Substitutions in a Nanobody Against a Bacterial Aryl Sulfotransferase

The binder covers a β-strand and its neighbouring loops on the aryl sulfotransferase of a Dehalococcoidia bacterium. The strand offers backbone groups for hydrogen bonding, and the loops carry both acidic and nonpolar side chains. The binder is a 125-residue nanobody, numbered sequentially along its chain, as is the target. All structures and binding changes here come from computed predictions of each variant's interface, not from measurement.

Target sequence: MGDSMGRSIHHPVGLIHNSPSSTFNGYTLFSTNGGNHATMIDNLGRVVHRWNYDGGIVYAYLLPNGNLLARTKPPGDVEIVKDLGGSSASLIEMDWDSEIVWEYKDPMLHHDYARLPNGNTSALLFKELDEEISQQVKGGHPKEDDPKRILGDVIREITEDGETVNEWEIYKELDFEEDVICPLEHRREWTHANCLNLMPNGDFLISFRNISTVGIISRETGEFLWKWGPGNVFHQHHPTVWKMGTY

Starting design, the first parent: AVQLQASGGGFVQPGGSLRLSCAASGFTFIIAGYGWFRQAPGKEREFVSAILWSSGNTYYADSVKGRFTISRDNSKNTVYLQMNSLRAEDTATYYCAAAVTWTRRQFEPRLYNYWGQGTQVTVSS

A model of the two together, with the target as the first chain:
């Protein structure tokens, strides 16, 4: 139901779900939640290609080499991420024939990722925060079953061989007084990052639903270079400007 | 952590068959795939077979293709290697391994994060 909280911003025929939209060469790529397909259509709406994967193609975009980079259905039997929006069991890369050429599994993966020019992949992951940190996080809508340890976000850079070369622990760069969970959100997650893009210089352009914030994070230092967020007037949880832009 | 327990080795005559088992325990939900490797005395560890866990797709070294079959039992987190038409050159210590990442180069031992203890297969008259 995350889509029901935001406004649709695209034309009636071309409703783009969570799939990356490719506007170059006049093609559109889309997938559906719970579905096993990614479908490419031309400007006349004709299907020109379809990828299939039984583990789910929940969100996907094309790489320059023509392969599909996608995230899959949520992991089963992992309680800490159960029912969290955007949760995924893995990232996969598939060729034109839907053969898997790369897969990275981690139950904390969620929402978005970016392939770097050097072949590495940067990905969003949930991170369970210490109880001490969790108690200092302000805001949200209290509930009886709120966890003692809430989730924050990290960006992880992964080599093609699956080795972690760096992690940006975003929650360590936040301010307890300024970065307050939106009153409409549960106290299960501090930030709920939902979009991750690379700036031309390689820095991260990222959005956070639960604190209604857009930021630029230095890939080199891990610090926010720029941050625009709530003064109680910015309540858009899924800013779509990031996904309507060109790649 | 992931622990791997390989078993099923033994002595067999040329042309015979053996089935190796590799039982995985621990954080197995992070494993993208499993592989079998072998090492004969005086030789480097070489790739035998691999299976991508998510799809069940299988991969084989040319030297064993058509004779060996890798398979899985998802309910037991167990990988098998059925070895048929065994030859003297198949004599080696066989190791199972698990990887958190799957790539096109899944024949390389360095891509595997967890290794079982070996099980000896000896093919001789």
């Amino acid at each position: 139901m995350g889509d029901s909280m935001g406004r649709s911003i695209h034309h009636p025929v071309g409703l783009i779900h969570n799939s990356p939209s490719s506007t170059f060469n006049g093609y559109t790529l889309f997938s559906t939640n719970g579905g096993n397909h990614a479908t490419m259509i031309d400007n006349l709406g004709r299907v020109v290609h379809r990828w299939n994967y039984d583990g789910g193609i929940v969100y996907a975009y094309l790489l320059p080499n023509g392969n599909l980079l996608a995230r899959t259905k949520p992991p089963g039997d992992v309680e800490i991420v159960k029912d969290l929006g955007g949760s995924s069991a893995s990232l996969i890369e598939m060729d034109w024939d839907s053969e898997i050429v790369w897969e990275y599994k981690d139950p904390m993966l969620h929402h978005d990722y970016a392939r770097l020019p050097n072949g590495n992949t940067s990905a969003l992951l949930f991170k369970e925060l210490d109880e001490e940190i969790s108690q200092q996080v302000k805001g949200g809508h209290p509930k009886e079953d709120d966890p003692k340890r809430i989730l924050g976000d990290v960006i992880r850079e992964i080599t093609e061989d699956g080795e972690t070369v760096n992690e940006w622990e975003i929650y360590k760069e936040l301010d307890f007084e300024e970065d307050v969970i939106c009153p409409l959100e549960h106290r299960r997650e501090w930030t709920h990052a939902n979009c991750l893009n690379l700036m031309p210089n390689g820095d991260f352009l990222i959005s956070f639903r639960n604190i209604s914030t857009v930021g630029i994070i230095s890939r080199e230092t891990g610090e926010f270079l720029w941050k625009w967020g709530p003064g109680n007037v910015f309540h858009q949880h899924h800013p779509t400007v990031w996904k309507m832009g060109t790649y | 952590a992931v622990q791997l327990q390989a078993s099923g080795g033994g002595f067999v005559q040329p042309g015979g068959s053996l089935r190796l088992s590799c039982a995985a325990s621990g954080f197995t939900f992070i494993i993208a795939g499993y592989g079998w490797f072998r090492q004969a005395p005086g030789k480097e560890r070489e790739f035998v077979s691999a299976i991508l866990w998510s799809s069940g797709n299988t991969y084989y070294a040319d030297s064993v293709k058509g004779r060996f079959t890798i398979s899985r039992d998802n309910s037991k987190n167990t990988v098998y290697l059925q070895m048929n038409s065994l030859r003297a050159e198949d004599t080696a210590t066989y190791y199972c391994a698990a990887a958190v990442t799957w790539t096109r180069r899944q024949f390389e031992p360095r891509l595997y994060n967890y290794w079982g203890q070996g099980t000896q297969v000896t093919v001789s008259s």

Design 1. L52W replaces a CDR2 leucine that rests against target I100. Think of this substitution as a large downgrade to predicted binding. No reliable pose emerges, possibly because the indole ring is too bulky for the space that leucine fills.

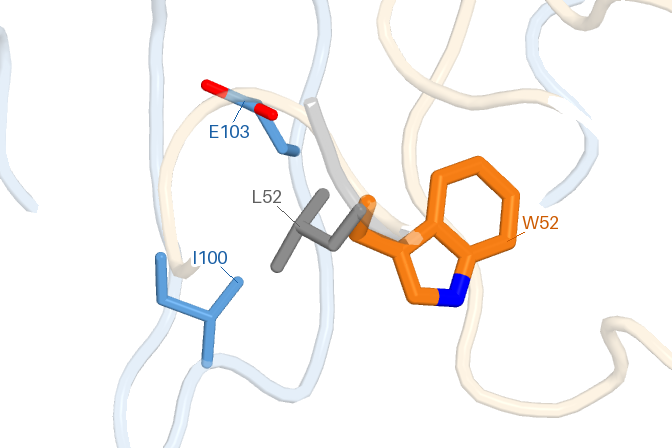
L52W overlaid on the parent's pose near target I100 and E103, with the old side chain gray, the new one orange and target residues blue. Throughout, dashed lines are the polar contacts of just the one model drawn; the discussion ignores those that don't recur across predictions.

Design 2. F29S+T101V changes a CDR1 phenylalanine touching target P107 and a CDR3 threonine touching target W102, D161 and G162. Compared with the parent, the pair produces much looser predicted binding. The binder cannot be placed with confidence, and the loss cannot be assigned to either substitution alone.

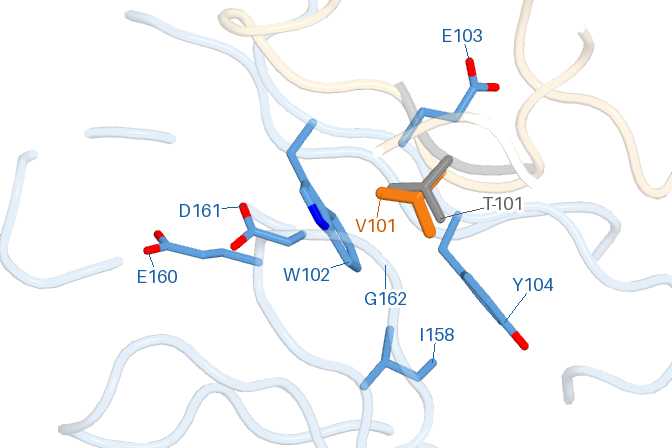
T101V among target residues including W102, Y104, D161 and G162.

Design 3. T103A+R110K alters two CDR3 residues: the threonine grazes target V101, W102, E160 and D161, and the arginine forms a salt bridge with target D161. When introduced into this binder, the pair severely impairs modelled binding. No dependable pose remains. Lysine may not reproduce arginine's geometry, or alanine may loosen the loop, but the two effects are not separated.

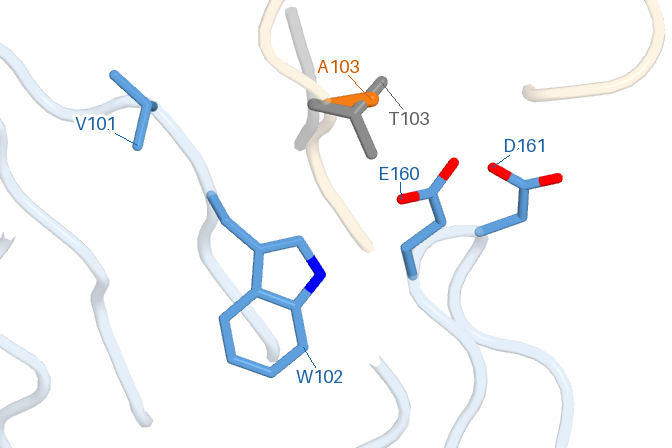
T103A overlaid on the parent's pose beside target V101, W102, E160 and D161.

Design 4. Consider V100N, at a CDR3 valine that only brushes target E103, Y104 and K105. Relative to the parent, predicted affinity is greatly raised, and this design becomes the parent. Binder N100 makes a backbone-to-backbone hydrogen bond with target K105. Binder I30 now meets target P107, binder R110 gains a salt bridge with target E163, and binder T101 trades target W102 for Y104. Since the new hydrogen bond uses main-chain atoms, asparagine probably acts indirectly, letting CDR3 pair further along the target strand.

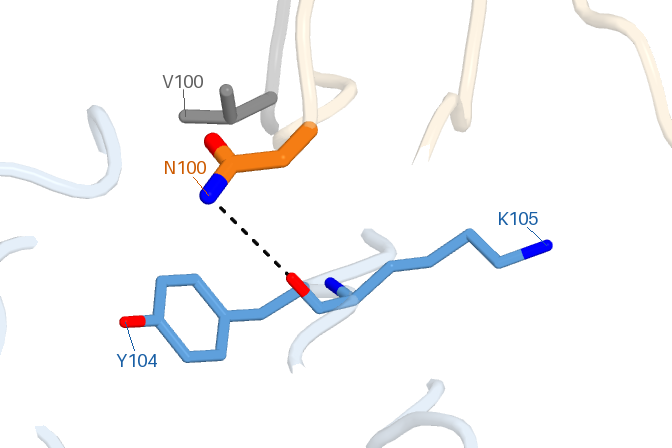
V100N beside target Y104 and K105.

Design 5. I30P replaces the CDR1 isoleucine lying against target P107. The variant behaves as a compromised binder in the prediction. Proline makes only marginal contact with target K105. Binder F29 loses its contact with target V78 and its backbone hydrogen bond to target K105, and binder A32 leaves target E103, although binder R104 gains a salt bridge with target D95. Proline's constrained backbone may distort CDR1.

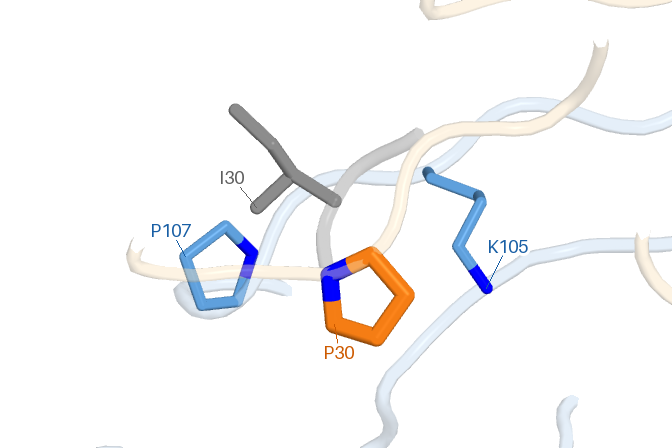
I30P beside target K105 and P107.

Design 6. F29S alone removes a ring that contacts target V78 and P107, at a residue whose backbone hydrogen-bonds to target K105. If we introduce it, what we see is roughly steady predicted binding, and the parent is kept. Serine scarcely reaches those three residues. Binder T101 returns from target Y104 to W102, and binder R110 loses target E163. The ring appears dispensable in this parent.

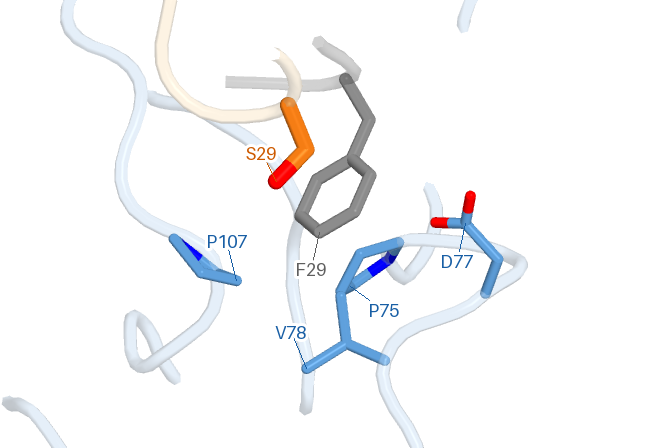
F29S near target P75, D77, V78 and P107.

Design 7. T101Q lengthens a side chain nestled against target Y104, D161 and G162. Think of it as a downgrade to predicted binding. Glutamine keeps the same partners, while binder R104 gains a salt bridge with target D95 and binder R110 loses one with target E163. These contacts do not clearly explain the decline, though a long polar side chain may fit poorly here.

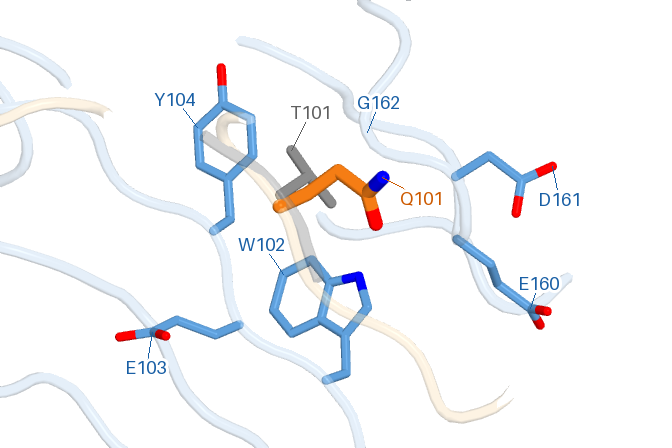
T101Q among target residues including Y104, D161 and G162.

Design 8. R105K replaces a CDR3 arginine that forms a salt bridge with target D161. Compared with the parent, it produces about equivalent computed binding and is not carried forward. Lysine makes no persistent target contact, suggesting that this bridge contributes little, perhaps because binder R110 also pairs with target D161.

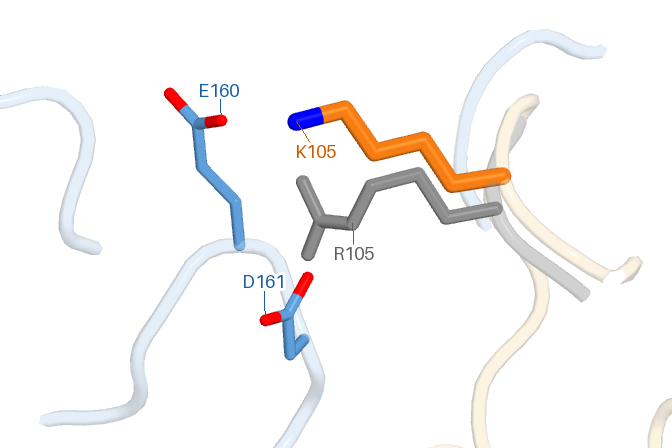
R105K near target E160 and D161.

Design 9. T101V alone swaps a hydroxyl for a methyl group on the residue touching target Y104, D161 and G162. When introduced into this binder, it improves predicted binding, giving a new parent. Valine retains those contacts and adds target W102. It is nearly threonine's shape but nonpolar, which probably suits the neighbouring aromatic residues. Neither substitution of design 2 is harmful singly once binder N100 is present, so that earlier loss may reflect their combination or the different parent.

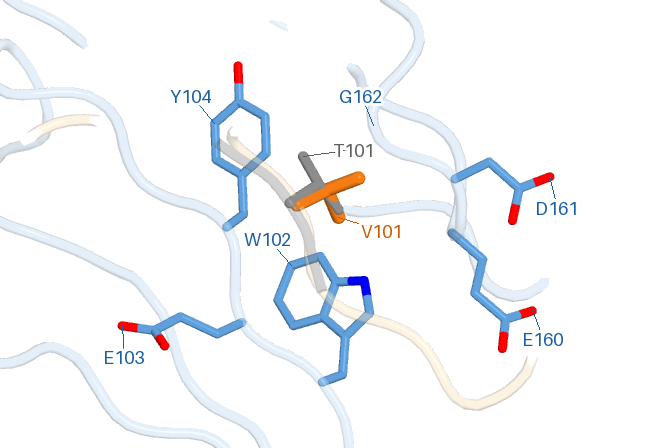
T101V with target W102, Y104, D161, G162 and their neighbours.

Design 10. Consider W102F+P109E in CDR3. Binder W102 pairs its backbone with that of target E103, while binder P109 has no lasting target contact. Relative to the parent, expected affinity is lowered. Phenylalanine preserves the backbone bond and touches target I100 and V101, glutamate finds no stable partner, and binder N57 loses a hydrogen bond to target E99. Either the smaller ring or the loss of proline's rigidity could be responsible.

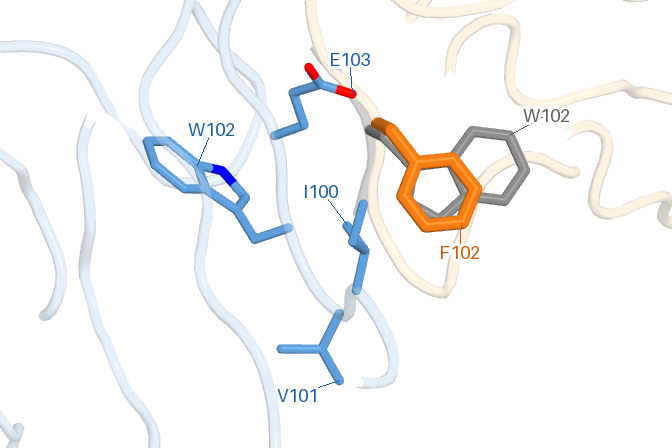
Binder W102F beside target I100, V101, W102 and E103.

Design 11. I31Y enlarges a CDR1 residue that only skims target K105. The variant is predicted to behave much like the parent, which is retained. Tyrosine also makes only glancing contact with that lysine, so this side chain probably lies at the margin of the interface.

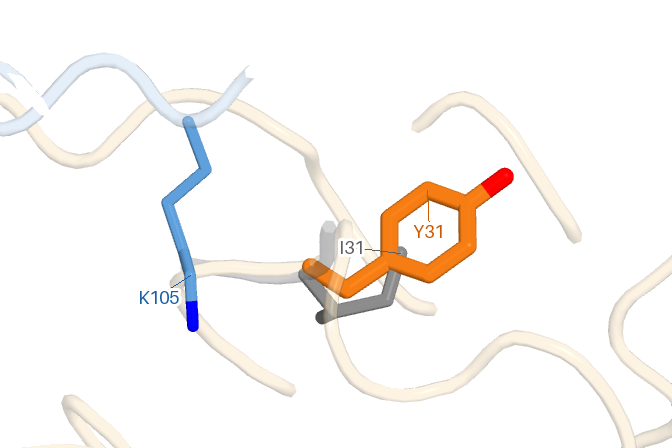
I31Y beside target K105.

Design 12. I30S+L111I changes the CDR1 isoleucine against target P107 and a CDR3 leucine against target D161. If we introduce both, what we see is tighter predicted binding, and both pass into the parent. Serine lightly brushes target K105 and P107, and binder I111 keeps the contact with target D161. Binder N57 loses its hydrogen bond to target E99, and binder R104 its packing against target V101. The contacts do not explain the gain, and neither substitution can take sole credit.

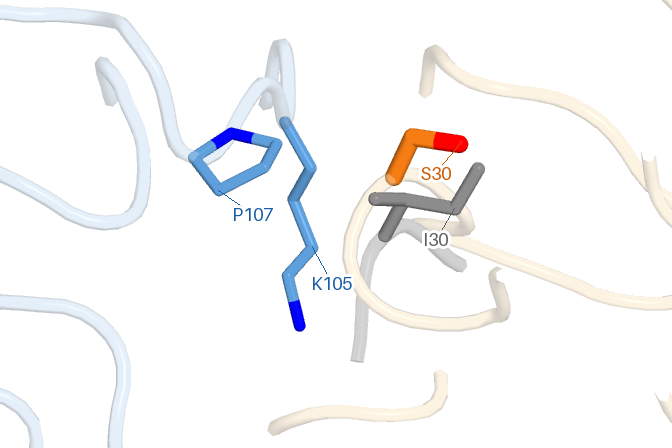
I30S beside target K105 and P107.

Design 13. V101H replaces the binder valine seated against target W102, D161 and G162. Think of this substitution as a major downgrade to modelled binding. Histidine keeps target D161 and G162 but loses target W102. Binder F29 shifts from target V78 to P75 and A89, gaining a backbone hydrogen bond to target K105. As with glutamine, a larger, more polar side chain seems ill suited to this site.

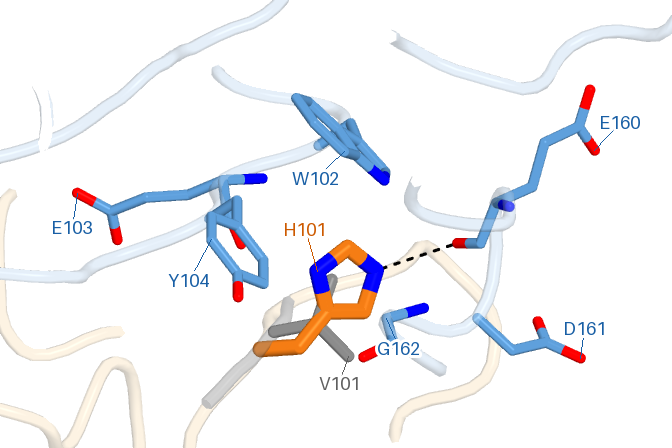
Binder V101H among target residues including W102, D161 and G162.

Design 14. L52R+N100L changes the leucine against target I100 and the asparagine whose backbone pairs with target K105. Compared with the parent, the pair produces far looser predicted binding. No trustworthy pose is found. Arginine may put bulk and charge against a nonpolar residue, and leucine may disfavor the strand pairing, but either could account for the result.

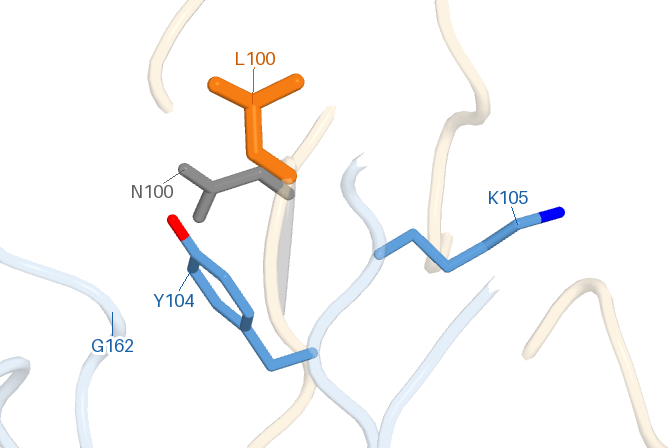
N100L overlaid on the parent's pose near target Y104, K105 and G162.

Design 15. S54K replaces a CDR2 serine that hydrogen-bonds to target E103. When introduced into this binder, it sharply impairs predicted binding. The complex has no well-defined pose. Although lysine could in principle pair with glutamate, it may be too long for a place where a small hydroxyl already reaches its partner.

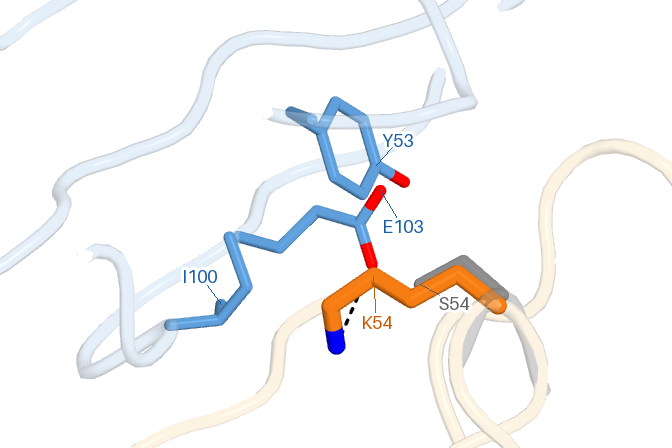
S54K overlaid near target Y53, I100 and E103.

Design 16. Consider N100V+Q106L, which restores valine at the residue paired with the backbone of target K105 and replaces a CDR3 glutamine with no consistent target contact. Relative to the parent, predicted affinity is greatly lowered. No reliable pose is available to inspect. Design 4 makes the loss of asparagine the likelier cause, although Q106L is not tested alone.

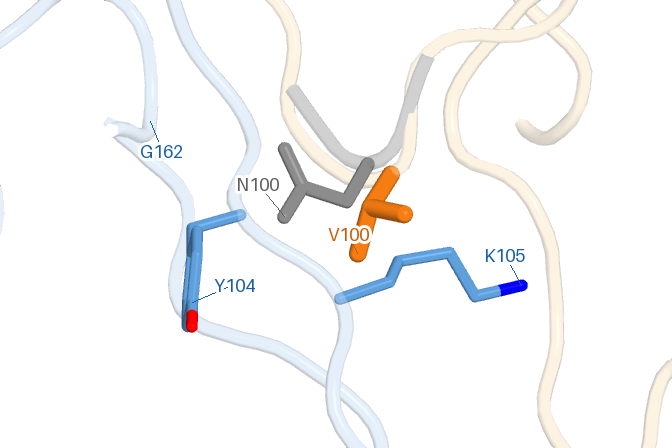
N100V overlaid on the parent's pose near target Y104, K105 and G162.

The best design overall is design 12, which carries I30S+V100N+T101V+L111I and is predicted, with a confidently modelled interface, to bind far better than the starting nanobody.

Final sequence: AVQLQASGGGFVQPGGSLRLSCAASGFTFSIAGYGWFRQAPGKEREFVSAILWSSGNTYYADSVKGRFTISRDNSKNTVYLQMNSLRAEDTATYYCAAANVWTRRQFEPRIYNYWGQGTQVTVSS

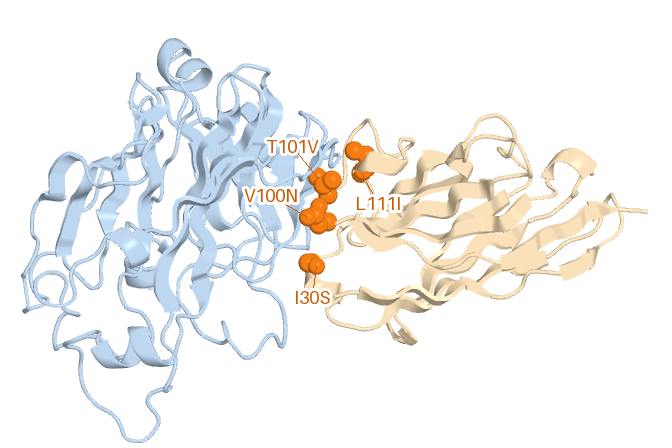
The final complex, with the target pale blue, the binder pale orange and side chains that differ from the start as orange spheres.

For this target, the predictions favor a CDR3 that runs along the exposed strand, with binder N100 and W102 bonding backbone to backbone with target K105 and E103, respectively. Asparagine is strongly preferred to valine at binder position 100. At binder position 101, compact, nonpolar valine fits best, against target W102, D161 and G162. Binder R105, R110 and I111 also engage target D161, though lysine is tolerated in place of R105.

In CDR2, the predictions favor keeping binder L52 against target I100 and the small binder S54 bonded to target E103. CDR1 appears more forgiving: binder F27 and F29 cover target V78 and P107, yet binder positions 29 to 31 each accept a change once N100 is present. The substitutions to avoid in the binder are proline at 30, tryptophan at 52, lysine at 54, and glutamine or histidine at 101. Arginine at 52 and leucine at 100 are also suspect, although they are tested only together.